# Minibinder designs against a predicted nucleotidyltransferase from Cyclobacteriaceae

Target sequence: MKTGLSKEVWNEITEVFEKFTKINQVILFGSRAMGNFREGSDIDLAVKGDHIVLKDLLDIEVALEDLELIYKIDLVDFNKINNPELQAHIDRVGMVVYSKKMNKIDTTSLKTS

Starting binder: MSVPEIARAIAASNDKKEITSLVHDFVMEGIRDGISDKRLERMLEGEVKKLPGKKARMIMKTFQIKIRIVERNLN

Modelled complex:
């Protein structure tokens, strides 16, 4: 996977998303998904989840900013994209970089009981 | 709260979660009131100028993040 980002950077990013239970999937798009990025290119992420509102995106991006990475990380809510060209772009080149594990609820029950 | 009152509340807060929530409110109320992004920025800059530089930078970063979110998700 030629995104121009190290495994460490991806691990830090995905650890942030793990804290937000509304988020089911995160999809990389834009130049890093197409492989035509520059060293300082933004990280463009589309999020899929349950009842995502703009406050959720703000909270996630603030948490990502706290990582102090050199990259700008930009989030869009996939289910609220109104631009059909953007949606088609993500469908063509999008790369899933995070999926929520389904067993998080089961693990919590096992640990509690 | 009015837009100017929210701006003052942002500057007065010492809780990052509260600041983040107030910045969200500030931008959303500003849009509903027809206030441009540039004018919202100037209002908030005016309130945070007297704060320690690290806090002022954090507030303005949060504001810019919120503006970009609105641009990408409400268009």
């Amino acid at each position: 996977m030629k995104t121009g980002l190290s495994k460490e950077v991806w691990n830090e990013i995905t650890e942030v998303f793990e804290k937000f239970t509304k988020i089911n999937q995160v999809i990389l798009f834009g130049s890093r998904a197409m492989g035509n990025f520059r060293e300082g290119s933004d990280i463009d992420l589309a999020v899929k989840g349950d009842h995502i509102v703009l406050k959720d995106l703000l909270d996630i991006e603030v948490a990502l900013e706290d990582l102090e990475l050199i990259y700008k990380i930009d989030l869009v809510d996939f289910n609220k994209i109104n631009n059909p060209e953007l949606q088609a772009h993500i469908d063509r080149v999008g790369m899933v970089v995070y999926s929520k594990k389904m067993n998080k609820i089961d693990t919590t029950s096992l640990k509690t009981s | 709260m009015s837009v100017p009152e929210i701006a003052r509340a942002i500057a007065a807060s010492n809780d990052k979660k509260e600041i983040t929530s107030l910045v969200h409110d500030f931008v959303m109320e500003g849009i509903r009131d027809g206030i441009s992004d540039k004018r919202l920025e100037r209002m908030l800059e005016g309130e945070v100028k007297k704060l320690p530089g690290k806090k002022a930078r954090m507030i303005m970063k949060t504001f810019q993040i919120k503006i970009r979110i609105v641009e990408r998700n409400l268009n």

All structures and binding effects described here are computed predictions, not laboratory measurements.

## Methionine 28 to valine, arginine 68 to tyrosine

Where the binder takes Val28 and Tyr68, its predicted affinity falls sharply. In the parent sequence, Met28 on helix 2 rests against the target's Leu54, and Arg68 on helix 4 forms a salt bridge with the target's Asp74. Valine is shorter and tyrosine uncharged, so either swap could be responsible. No reliable pose emerges, and both are dropped.

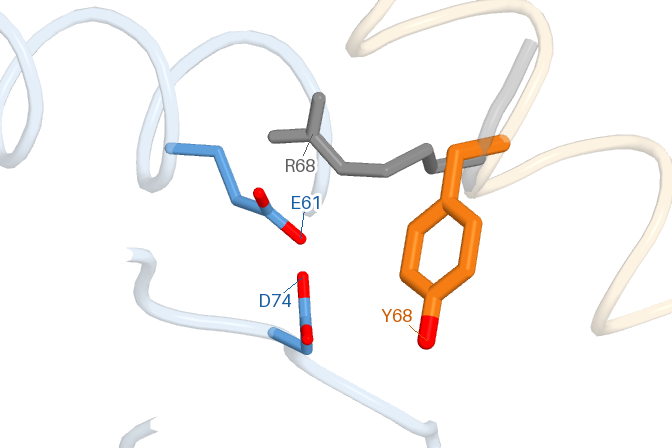
Arginine 68 to tyrosine, overlaid on the parent pose, with the old side chain gray, the new one orange and target Glu61 and Asp74 blue. Only one of the repeated predictions is pictured each time, with dashes for its possible hydrogen bonds; the text counts only contacts that most of the models share.

## Threonine 20 to glutamate, arginine 68 to glutamine

The predicted verdict on the Glu20, Gln68 design is a greatly impaired binder. Glutamate puts a charge where Thr20 meets the target's hydrophobic Leu58, while glutamine cannot form Arg68's salt bridge. With no dependable pose to separate these possible costs, the parent sequence stays.

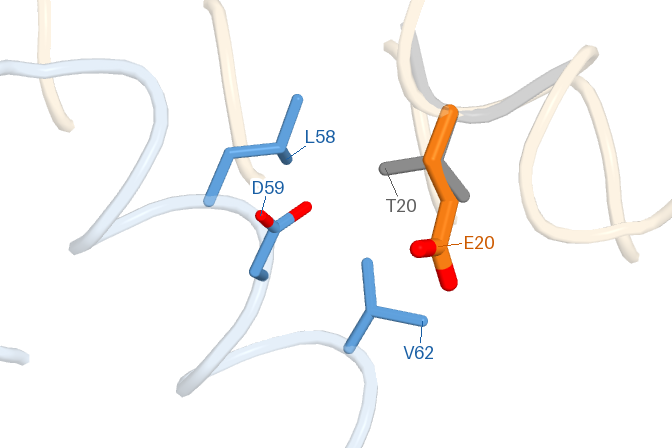
Threonine 20 to glutamate, overlaid on the parent pose, with target Leu58, Asp59 and Val62.

## Lysine 61 to alanine

The Ala61 design is likely to bind far less avidly than the parent sequence. The binder's Lys61 lies against the target's Glu65 and pairs with its charge. Alanine offers neither the reach nor the charge, which may explain why the model cannot place this binder confidently. The swap is discarded.

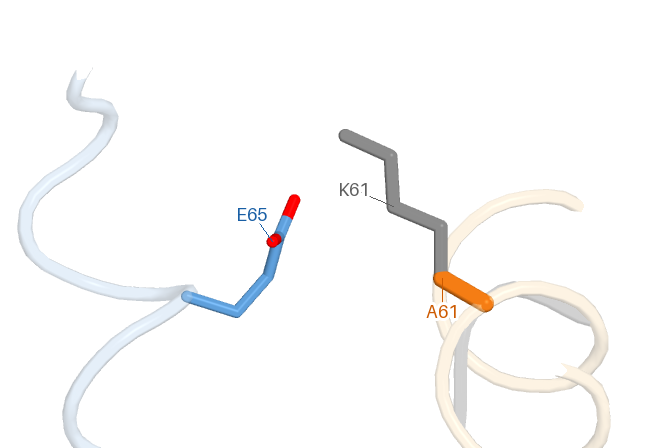
Lysine 61 to alanine, overlaid on the parent pose, with target Glu65.

## Threonine 62 to arginine

Introducing Arg62 is predicted to raise binding. The binder's Thr62 only grazes the target's Leu58 and Val62. Arginine lies against that valine and forms a salt bridge with the target's Asp66, which loses its pairing with the binder's Lys16. Since one bridge replaces another, the gain may come from the added packing. This design becomes the parent sequence.

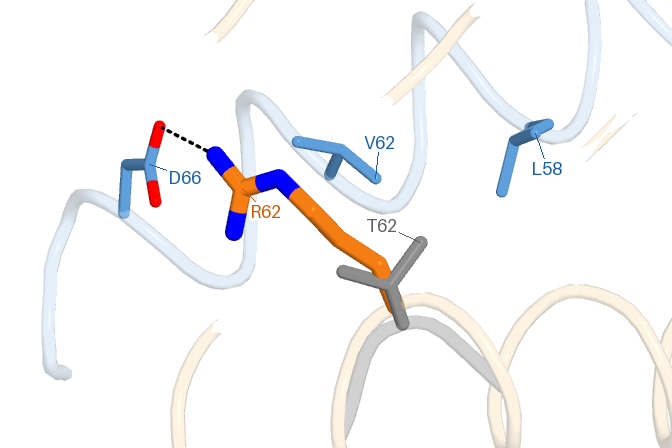
Threonine 62 to arginine, with target Leu58, Val62 and Asp66.

## Lysine 61 to isoleucine, arginine 72 to glutamate

Swapping in Ile61 and Glu72 is expected to leave a much weaker binder. Lys61 now touches the target's Glu65 without a salt bridge, while Arg72 bridges to the target's Asp74. Glutamate would turn that attraction into repulsion, a plausible cause, although isoleucine may contribute. The pose is unresolved, and neither swap is kept.

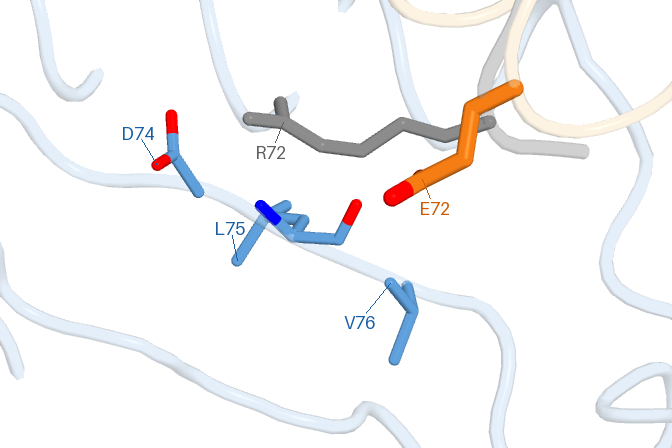
Arginine 72 to glutamate, overlaid on the parent pose, with target Asp74, Leu75 and Val76.

## Methionine 28 to leucine, arginine 62 to lysine

With Leu28 and Lys62, the design is predicted to bind far more loosely than the parent sequence and is set aside. Both swaps look conservative, yet no trustworthy pose results. Branched leucine may miss the target's Leu54, or lysine may fit the target's Val62 and Asp66 less well than arginine.

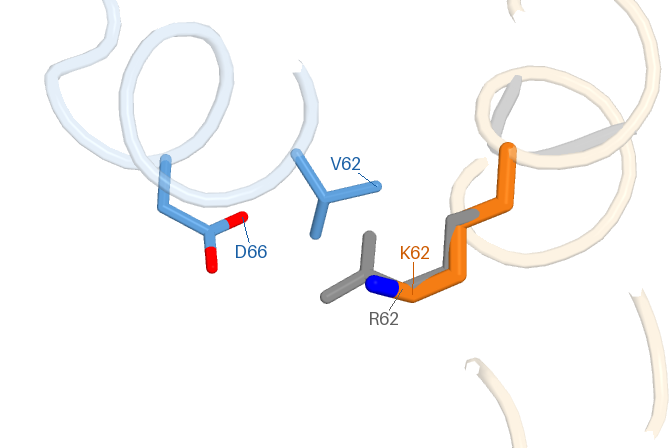
Arginine 62 to lysine, overlaid on the parent pose, with target Val62 and Asp66.

## Serine 21 to aspartate, lysine 66 to phenylalanine

Where Asp21 and Phe66 enter the binder, its predicted affinity climbs steeply. Ser21 only brushes the target's Lys55, whereas aspartate forms a salt bridge with it, despite sitting near the target's like-charged Asp59. Lys66 touches the target's Leu58, while phenylalanine covers both that residue and the neighboring Leu54, a natural setting for a hydrophobic ring.

The binder's Ile65 loses contact with the target's Leu58 and Val62. Either swap could drive the gain, and both enter the parent sequence.

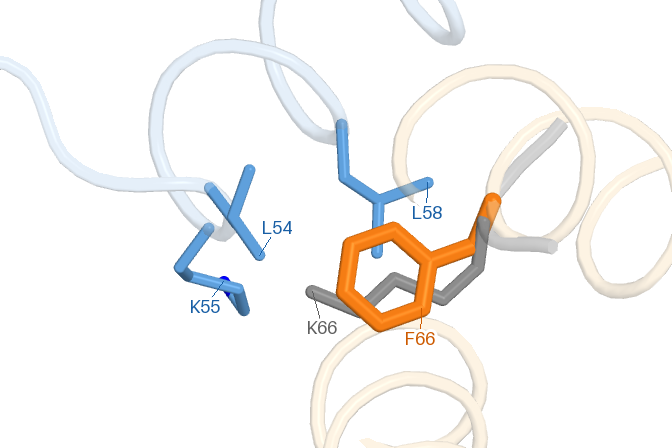
Lysine 66 to phenylalanine, with target Leu54, Lys55 and Leu58.

## Proline 4 to glutamate, asparagine 14 to lysine

For the Glu4, Lys14 design, the predicted verdict is an equivalent binder. Position 4 in helix 1 and position 14 in a loop make no lasting target contact before or after, which probably explains the tolerance. The parent sequence is unchanged.

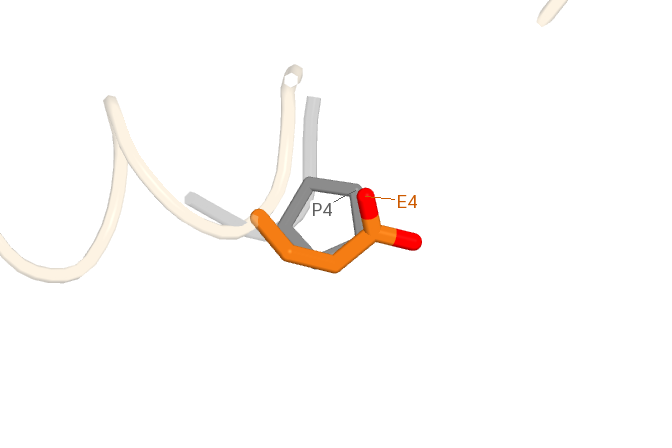
Proline 4 to glutamate, with no target residue close enough to draw.

## Lysine 61 to arginine, isoleucine 69 to glycine

The Arg61, Gly69 design is likely to bind much less avidly than the parent sequence. Arginine adds a salt bridge with the target's Glu65. However, Ile69 nestles against the target's Leu57, Leu58 and Glu61, whereas glycine scarcely reaches the target and tends to destabilize helices.

The pose shifts, with helix 4 gaining contacts elsewhere while the binder's Thr20, Asp21 and Met28 lose packing. Glycine is the likelier cause, though it is not tested alone. Both swaps are dropped.

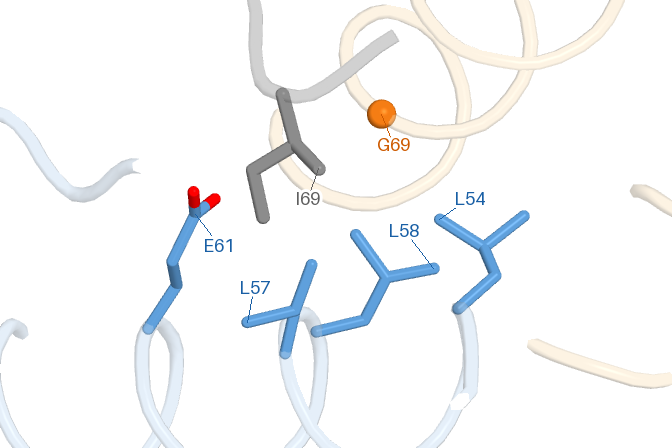
Isoleucine 69 to glycine, with target Leu54, Leu57, Leu58 and Glu61.

## Lysine 61 to methionine, arginine 68 to asparagine

Introducing Met61 and Asn68 is predicted to leave binding essentially intact. Methionine lies against the target's Glu65 as lysine does, suggesting that charge is dispensable here. In this parent, Arg68 sits by the target's like-charged Lys72 instead of bridging to the target's Asp74, so asparagine's lack of contact may cost little. Neither swap is adopted.

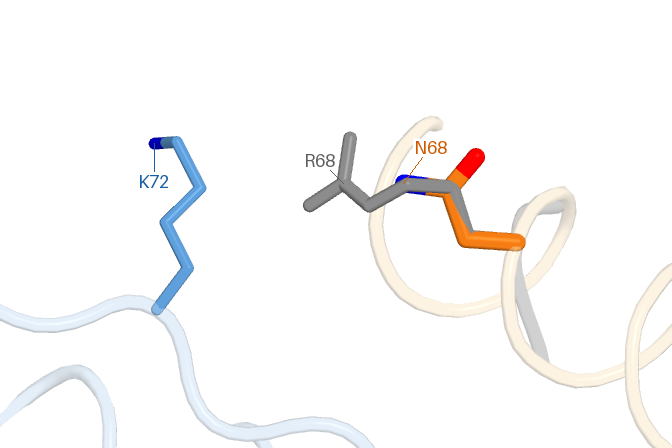
Arginine 68 to asparagine, with target Lys72.

## Alanine 56 to arginine, arginine 62 to isoleucine

Swapping in Arg56 and Ile62 is expected to give a stronger binder. Position 56 makes no steady target contact either way. Isoleucine gives up the bridge to the target's Asp66 but keeps a hydrophobic contact with the target's Val62.

The binder's Lys16 regains its bridge to that aspartate, and its Ile65 again meets the target's Leu58 and Val62. These recovered contacts may explain the gain, though neither swap is isolated. Both join the parent sequence.

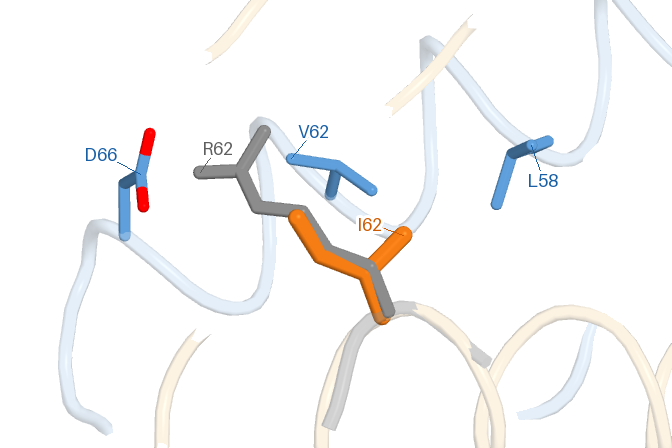
Arginine 62 to isoleucine, with target Leu58, Val62 and Asp66.

## Threonine 20 to valine, aspartate 21 to serine

With Val20 and Ser21, the design is predicted to bind about as tightly as the parent sequence. Valine keeps threonine's contact with the target's Leu58 and also reaches the target's Val62, while serine gives up the bridge to the target's Lys55. The effects may cancel, or both may be small. The parent sequence stays.

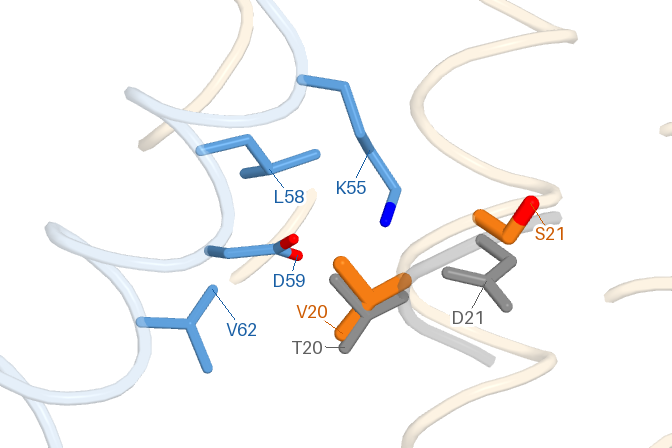
Threonine 20 to valine and aspartate 21 to serine, with target Lys55, Leu58, Asp59 and Val62.

## Histidine 24 to aspartate, lysine 61 to tyrosine

Where the binder carries Asp24 and Tyr61, its predicted affinity drops steeply. Like the residues they replace, aspartate touches the target's Lys55 and tyrosine the target's Glu65. The contacts do not explain the loss, and neither swap is kept.

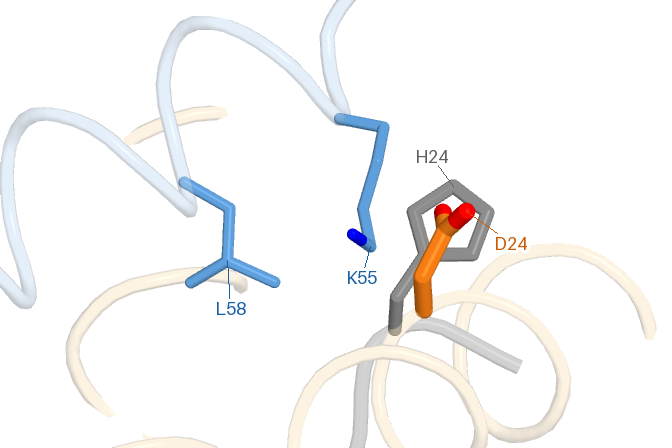
Histidine 24 to aspartate, with target Lys55 and Leu58.

## Lysine 61 to valine

The predicted verdict on Val61 alone is an equivalent binder. Valine still touches the target's Glu65, suggesting that a modest uncharged side chain suffices in this parent, although alanine fares badly in the starting one. Lysine is retained.

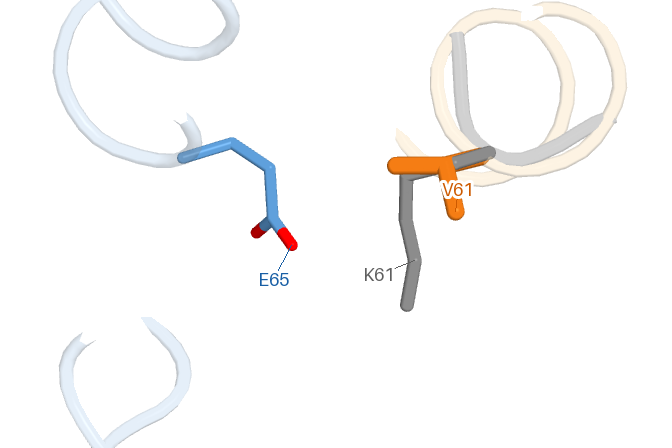
Lysine 61 to valine, with target Glu65.

## Methionine 28 to leucine, isoleucine 69 to phenylalanine

The Leu28, Phe69 design is likely to bind far less avidly than the parent sequence. Leucine loses methionine's contact with the target's Leu54. Phenylalanine keeps isoleucine's partners and adds the target's Leu54 and Leu75, but more contact need not mean a better fit. The ring may crowd the site, or the loss of methionine may dominate. Both swaps are discarded.

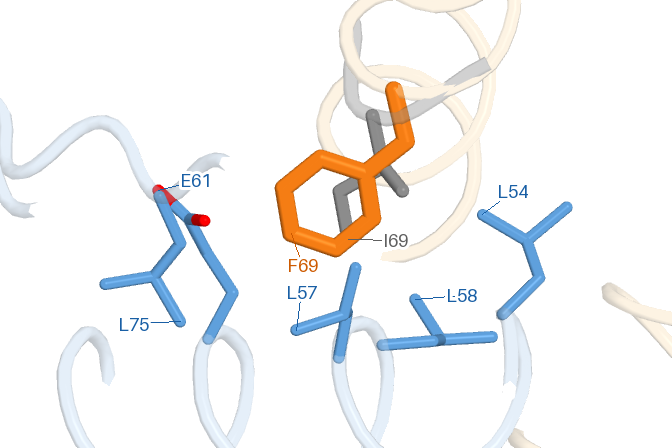
Isoleucine 69 to phenylalanine, with target Leu54, Leu57, Leu58, Glu61 and Leu75.

## Aspartate 21 to serine, aspartate 33 to glutamate

Introducing Ser21 and Glu33 is predicted to leave binding about the same, so the parent sequence stands. Position 33 has no lasting target contact, and serine again forfeits the bridge to the target's Lys55. That bridge seems to add little, perhaps because the target's Asp59 repels Asp21. This points to Phe66 as the likelier source of their earlier joint gain.

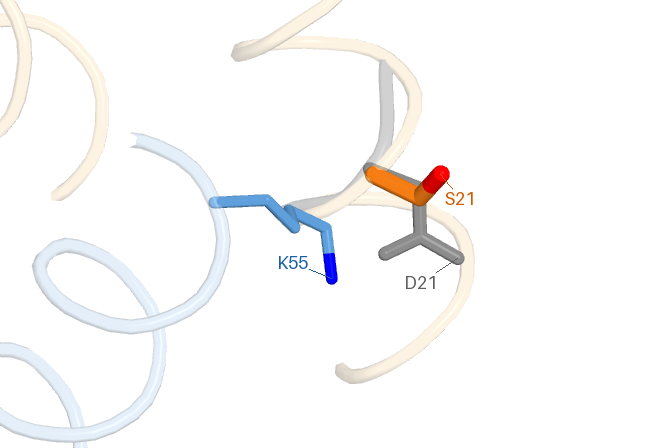
Aspartate 21 to serine, with target Lys55.

## Isoleucine 65 to glutamine

Swapping in Gln65 is expected to leave a weaker binder. The binder's Ile65 fits against the target's Leu58, Glu61, Val62 and Glu65. Glutamine trades this packing for a hydrogen bond to the backbone of the target's Glu61, apparently too little compensation. Isoleucine stays.

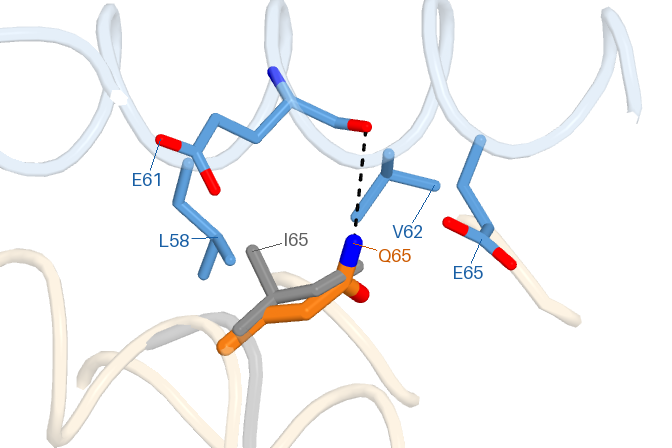
Isoleucine 65 to glutamine, with target Leu58, Glu61, Val62 and Glu65.

## What the predictions favor

The best design carries Asp21, Arg56, Ile62 and Phe66. It has a confidently modelled interface and is predicted to bind far better than the starting binder.

Final binder: MSVPEIARAIAASNDKKEITDLVHDFVMEGIRDGISDKRLERMLEGEVKKLPGKKRRMIMKIFQIFIRIVERNLN

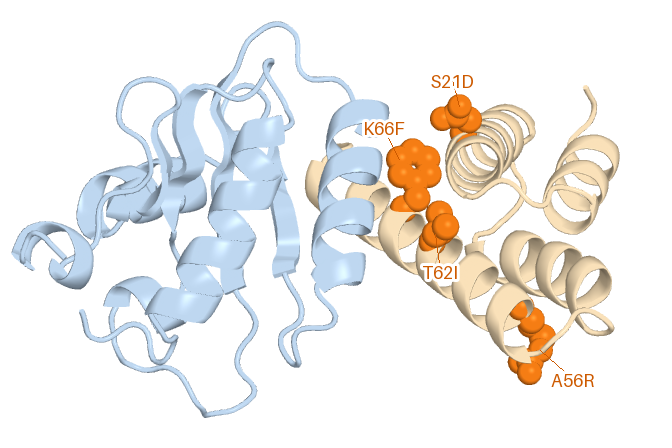
The whole final complex, with the target pale blue, the binder pale orange and side chains that differ from the start as orange spheres.

The predictions favor hydrophobic coverage of the target's Leu54, Leu57, Leu58 and Val62. Binder helix 4 supplies most of it through Ile62, Ile65, Phe66 and Ile69, helped by Met28 and threonine or valine at position 20 on helix 2.

Around this patch, the binder's Lys16 and Arg72 pair with the target's Asp66 and Asp74, respectively. The binder's Asn73 hydrogen-bonds to the backbone of the target's Leu75 and Asp77, though it is never varied. In later designs, binder position 21 tolerates serine, position 61 valine or methionine, and position 68 asparagine.

The single swaps argue against alanine at binder position 61 and polar glutamine at 65. Paired swaps give less certain grounds to avoid replacing Met28, putting glycine or phenylalanine at 69, introducing acidic residues at 20, 24 or 72, or placing tyrosine at 61.